Substitutions in an antibody against a bacterial DUF721 domain-containing protein

The antibody covers a mostly helical surface of its target, a DUF721 domain-containing protein from bacteria. Aliphatic and aromatic side chains lie beside charged ones here, so a binder has both oily patches to cover and polar groups to satisfy.

Target sequence: MRKKNTELLSDVIRQVLREHHLDRPLNEKRLIESWPLVLGTNIMQYTSELVVKNRILYVTLTSSVLRHDLFMSREEIKKSLNDRVGVEVIVDIVFK

Starting heavy and light variable domains: VH: QVQLVQSGAEVKKPGSSVKVSCKASGGTLSDVRISWVRQAPGQGLEYLGYILPAIDAARYNQKFKGRVTITADKSTSTAYMELSSLRSEDTAVYYCARDDFDDETGKTRAYWGQGTMVTVSS VL: DVVMTQSPLSLPVTLGQPASISCRSSQSLPKEFGYIYLYWFQQRPGQSPRRLIYKVSNRDSGVPDRFSGSGSGTDFTLKISRVEAEDVGVYYCMQKNEFPATFGQGTKLEIK

Residues are numbered sequentially along each chain, not by an antibody numbering scheme, and those marked heavy or light belong to the binder. All structures and changes in binding described here come from computation, not experiment.

At the start, target D69 forms a salt bridge with heavy R33 and a hydrogen bond with heavy Y50. Heavy L52, A54 and I55, in CDR-H2, cover a patch that includes target I43, Y46 and L66. In CDR-H3, heavy F101 lies against target H68 and heavy D103 pairs with target R67. Light E32, F33 and Y37, in CDR-L1, cover the region around target H68, F71 and M72. Each mutant is made from, and compared with, the best design so far, called the baseline.

Mutant 1. Changing F to W at heavy position 101, in CDR-H3, is predicted to strengthen binding. The phenylalanine rests on target H68 and makes a backbone hydrogen bond to target S64. The tryptophan spreads over target H68, D69 and M72 and hydrogen-bonds to D69. Its larger ring, with an NH donor that phenylalanine lacks, plausibly accounts for the gain in this setting. This mutant becomes the baseline.

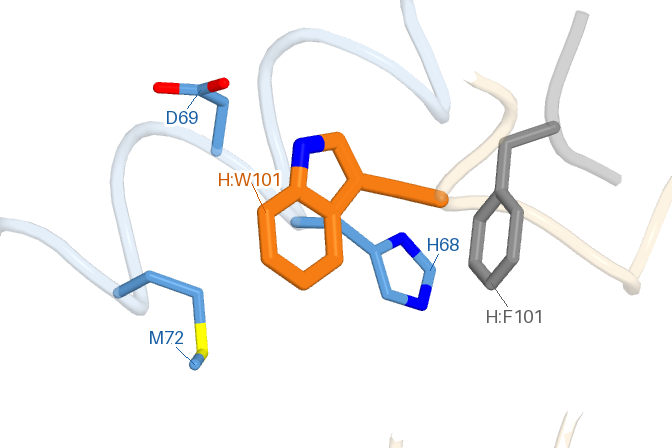
Heavy F to W at position 101, with the old side chain in gray, the new one in orange, and target H68, D69 and M72 in blue. Only one of the repeated predictions is pictured each time, with dashes for its possible hydrogen bonds; the description keeps to bonds found in a majority of the models.

Mutant 2. With A to S at heavy position 54, in CDR-H2, predicted affinity falls sharply. The alanine sits against target Y46, whereas the serine mutant cannot be placed reliably on the target. A hydroxyl may be costly to bury where a methyl group meets an aromatic ring. The alanine stays.

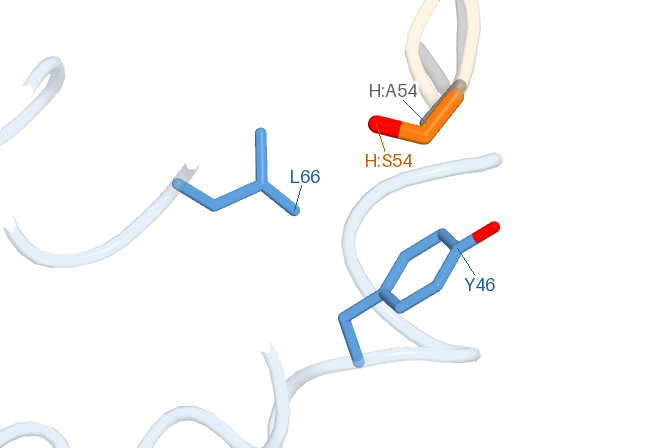
Heavy A to S at position 54, with target Y46 and L66.

Mutant 3. The substitution E to R at heavy position 104, in CDR-H3, ranks far lower and is dropped. The glutamate has no persistent contact with the target, and the mutant has no dependable bound model, so contacts do not explain the loss. Reversing the charge might disturb the loop or repel target R67.

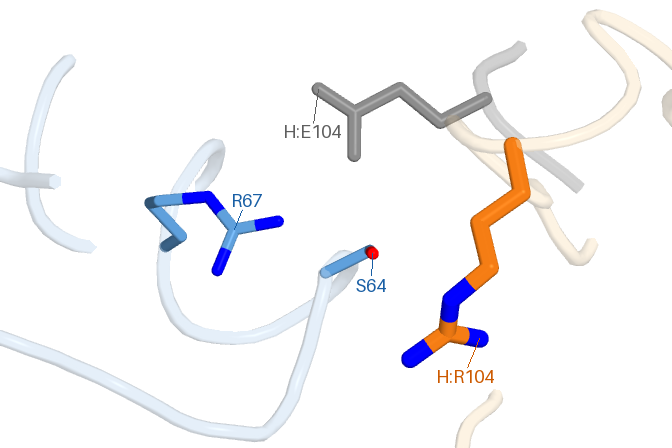
Heavy E to R at position 104, with target S64 and R67.

Mutant 4. Predicted binding is greatly reduced by D to N at heavy position 31, in CDR-H1. The aspartate hydrogen-bonds to target S63; with asparagine, the antibody's placement becomes uncertain. Asparagine is similar in size and can also form hydrogen bonds, so that contact offers no clear explanation. The baseline is unchanged.

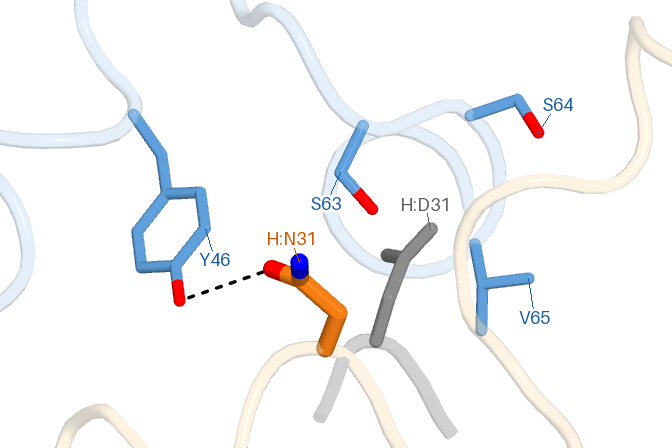
Heavy D to N at position 31, with target Y46, S63, S64 and V65.

Mutant 5. Changing R to T at heavy position 59, in CDR-H2, is predicted to weaken binding severely. The arginine forms a salt bridge with target E76, and no trustworthy complex emerges for the mutant. Threonine is short and neutral, so loss of the charge pair is a likely cause. The arginine is retained.

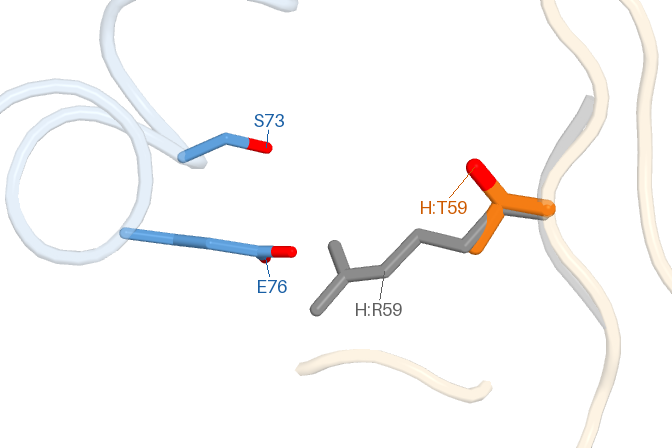
Heavy R to T at position 59, with target S73 and E76.

Mutant 6. With D to W at heavy position 31, predicted affinity decreases. A bulky ring replaces the carboxylate that bonds to target S63, and the resulting model is too uncertain to assign new contacts. Size alone is a poor explanation, since the smaller asparagine fares worse on this same baseline. The tryptophan is not kept.

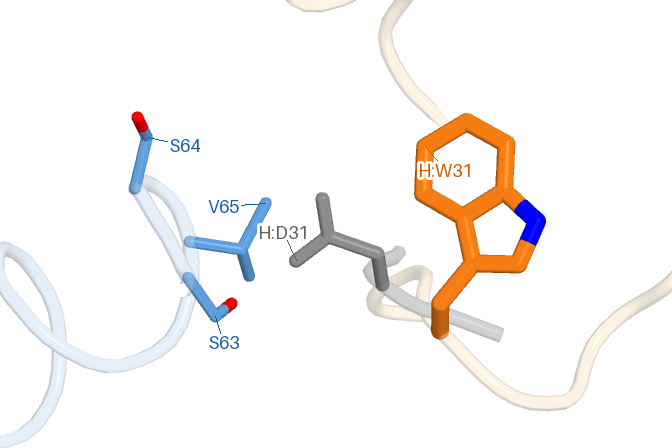
Heavy D to W at position 31, with target S63, S64 and V65.

Mutant 7. Predicted affinity falls steeply with D to F at heavy position 102, in CDR-H3. The aspartate has no lasting partner on the target, and the mutant's binding geometry is unresolved, leaving no contact to explain the result. The acidic side chain may help shape the loop, and it remains in the baseline.

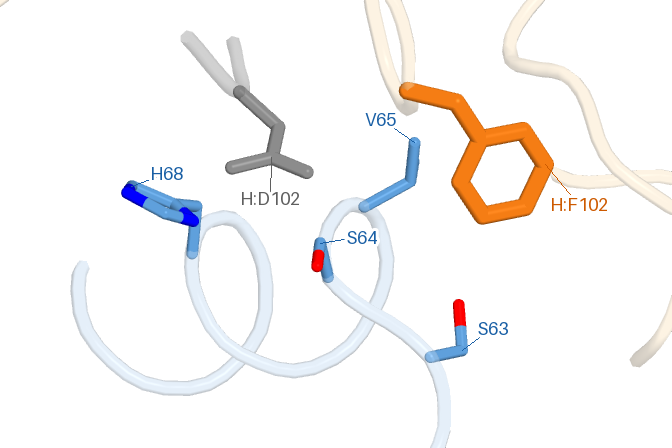
Heavy D to F at position 102, with target S63, S64, V65 and H68.

Mutant 8. The substitution Y to E at heavy position 50, in CDR-H2, ranks much lower. The tyrosine lies against target D69 and hydrogen-bonds to it, while the mutant yields no reliable structure of the complex. Glutamate removes the ring and would put a negative charge beside another, which probably destabilizes the site. The tyrosine stays.

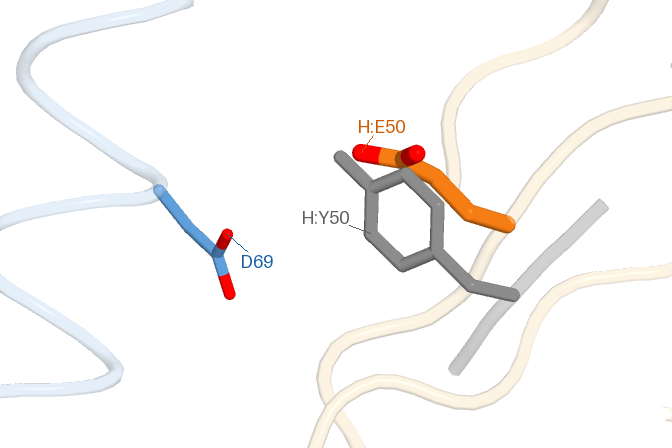
Heavy Y to E at position 50, with target D69.

Mutant 9. Together, A to W at heavy position 57, in CDR-H2, and D to T at heavy position 99, in CDR-H3, are predicted to strengthen binding. Neither original residue consistently touches the target. Heavy W57 now reaches target L39 and L70, nonpolar partners suited to a broad ring, while heavy T99 only grazes target V65. Elsewhere, heavy R59 gains contact with target S73, heavy Y50 and W101 lose their hydrogen bonds to target D69, and heavy W101 leaves target M72. Covering the leucines may outweigh those losses, but neither substitution is tested alone, so the credit cannot be divided. Both enter the baseline.

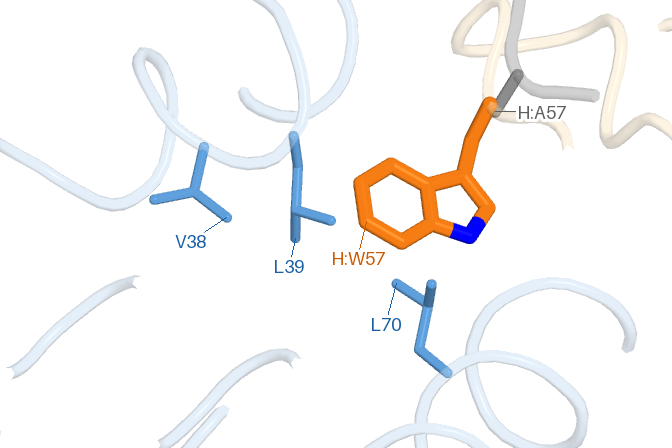
Heavy A to W at position 57, with target V38, L39 and L70.

Mutant 10. Predicted binding is reduced by D to W at heavy position 103, in CDR-H3. The aspartate touches target S64 and forms a salt bridge with target R67; the tryptophan instead leans on target T62. Heavy W101 and light F33 also lose contact with target H68. The new packing apparently does not repay the lost charge pair and the disturbance nearby, and the aspartate is kept.

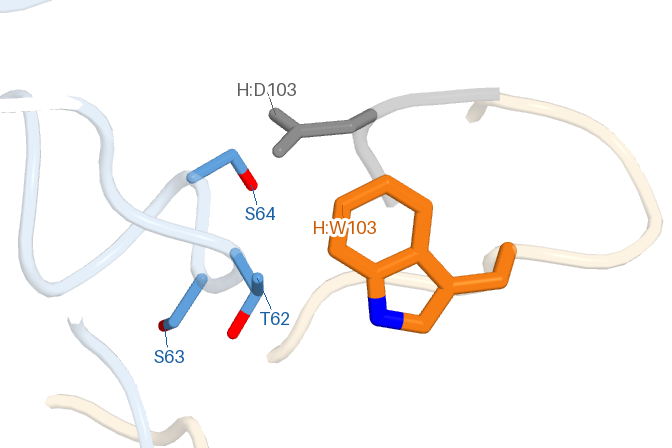
Heavy D to W at position 103, with target T62, S63 and S64.

Mutant 11. When A to W at heavy position 54 is combined with F to V at light position 33, in CDR-L1, predicted affinity decreases greatly. In the baseline, heavy A54 meets target Y46 and light F33 covers target H68 and F71. The mutant cannot be positioned with confidence. Crowding at the first site, lost aromatic packing at the second, or both could be responsible. Neither substitution is carried forward.

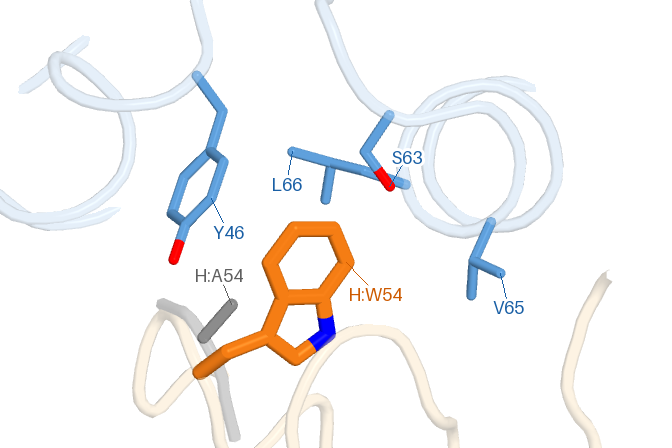
Heavy A to W at position 54, with target Y46, S63, V65 and L66.

Mutant 12. With D to N at heavy position 31, made this time on the current baseline, predicted affinity rises. The asparagine keeps the aspartate's hydrogen bond to target S63, and also rests against target V65 and bonds to its backbone. Heavy D103 gains hydrogen bonds to target S64, and light F33 gains contact with target R67. An amide can donate as well as accept hydrogen bonds, which may help here. Yet mutant 4 has the same substitution and differs only in lacking heavy W57 and T99, so the benefit appears to depend on one or both of them. Heavy N31 joins the baseline.

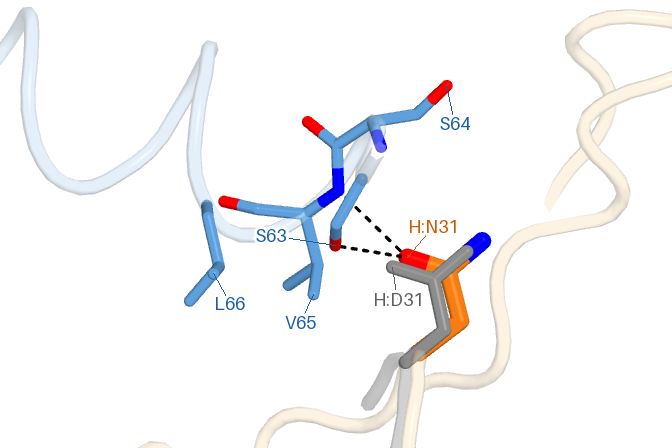
Heavy D to N at position 31, with target S63, S64, V65 and L66.

Mutant 13. Predicted binding is improved by K to F at light position 96, in CDR-L3. The lysine only brushes target M72, whereas the phenylalanine lies against target H68 and M72 and makes a backbone hydrogen bond with H68. An uncharged ring probably suits this histidine and methionine surface better than a flexible, charged chain. Heavy A54 gains a backbone hydrogen bond to target N42, while heavy W101 loses contact with target S64 and H68, and light Y37 with target M72. The substitution is kept.

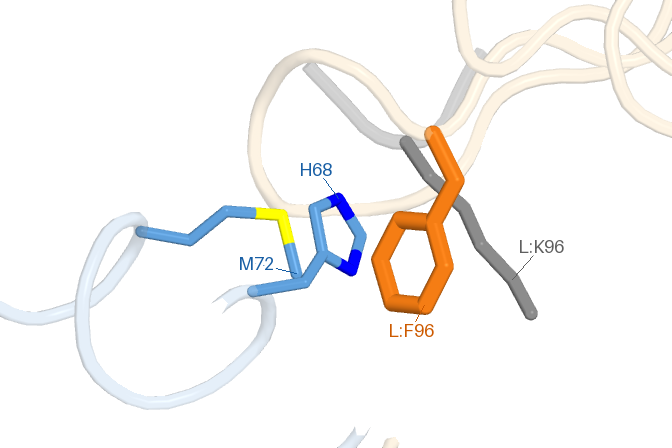
Light K to F at position 96, with target H68 and M72.

Mutant 14. The substitution W to F at heavy position 101, which restores the starting residue, ranks higher. Either ring touches just target V65, so the contacts do not explain the difference. The tryptophan has by now lost the interactions it makes in mutant 1, and its extra bulk may no longer be useful. Phenylalanine returns to the baseline.

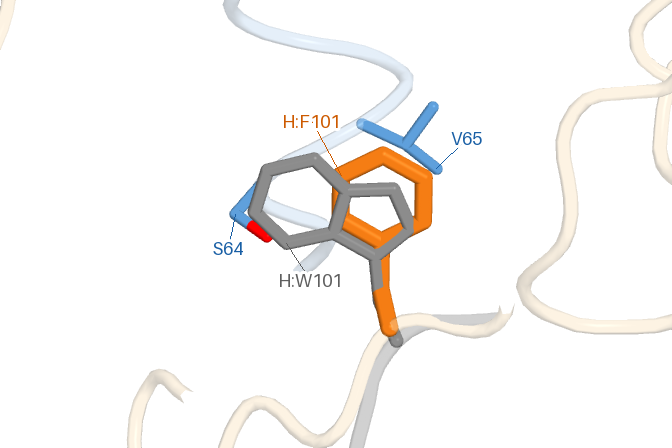
Heavy W to F at position 101, with target S64 and V65.

Mutant 15. With L to F at light position 38, in CDR-L1, predicted binding is essentially unchanged. Neither side chain makes sustained contact with the target, which is consistent with a neutral exchange. The baseline keeps its leucine.

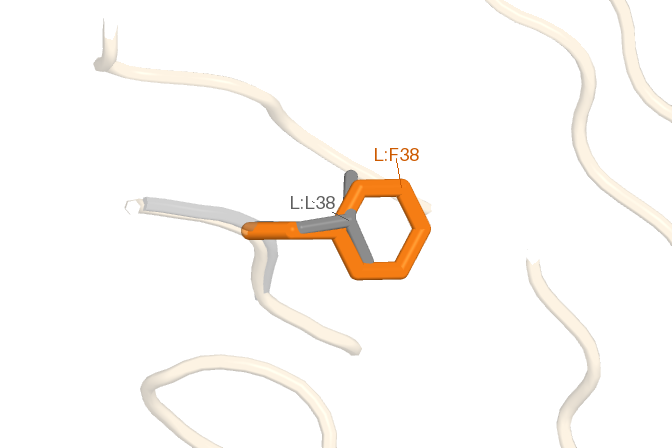
Light L to F at position 38, with no target residue near enough to be drawn.

The best design overall is mutant 14, which ranks far higher than the start and has a confidently predicted interface. It carries D to N at heavy position 31, A to W at heavy position 57, D to T at heavy position 99 and K to F at light position 96.

Final sequences: VH: QVQLVQSGAEVKKPGSSVKVSCKASGGTLSNVRISWVRQAPGQGLEYLGYILPAIDWARYNQKFKGRVTITADKSTSTAYMELSSLRSEDTAVYYCARTDFDDETGKTRAYWGQGTMVTVSS VL: DVVMTQSPLSLPVTLGQPASISCRSSQSLPKEFGYIYLYWFQQRPGQSPRRLIYKVSNRDSGVPDRFSGSGSGTDFTLKISRVEAEDVGVYYCMQFNEFPATFGQGTKLEIK

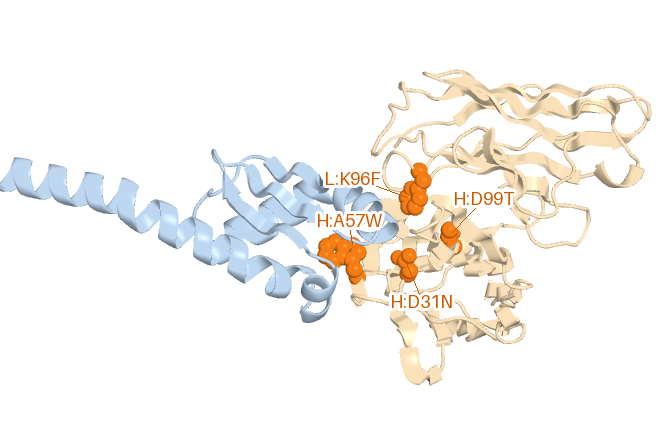
The whole final complex, with the target in pale blue, the binder in pale orange and the side chains that differ from the start as orange spheres.

Against this target, the predictions favor nonpolar side chains over two patches. Heavy L52, A54, I55 and W57 cover the one formed by target L39, I43, Y46, L66, L70 and I77, with alanine preferred to serine at heavy 54, and with heavy W57 supported only in combination with T99. The aromatic light F33, Y37, F96 and F99 cover the other, around target H68, F71 and M72. At heavy 101, phenylalanine is preferred against target V65 once the other substitutions are present.

The predictions also favor matched partners for the target's polar groups: heavy R33 and Y50 at target D69, a long positive side chain at heavy 59 for target E76, and aspartate at heavy 103 near target S64 and R67. Asparagine at heavy 31 suits target S63, but is favored only on the baseline with heavy W57 and T99. The changes to avoid are an acid facing target D69, a short neutral residue at heavy 59, tryptophan at heavy 31 or 103, and heavy W54 paired with light V33. Phenylalanine at heavy 102 and arginine at heavy 104 are also strongly disfavored, even though the acidic residues they replace make no regular contact with the target.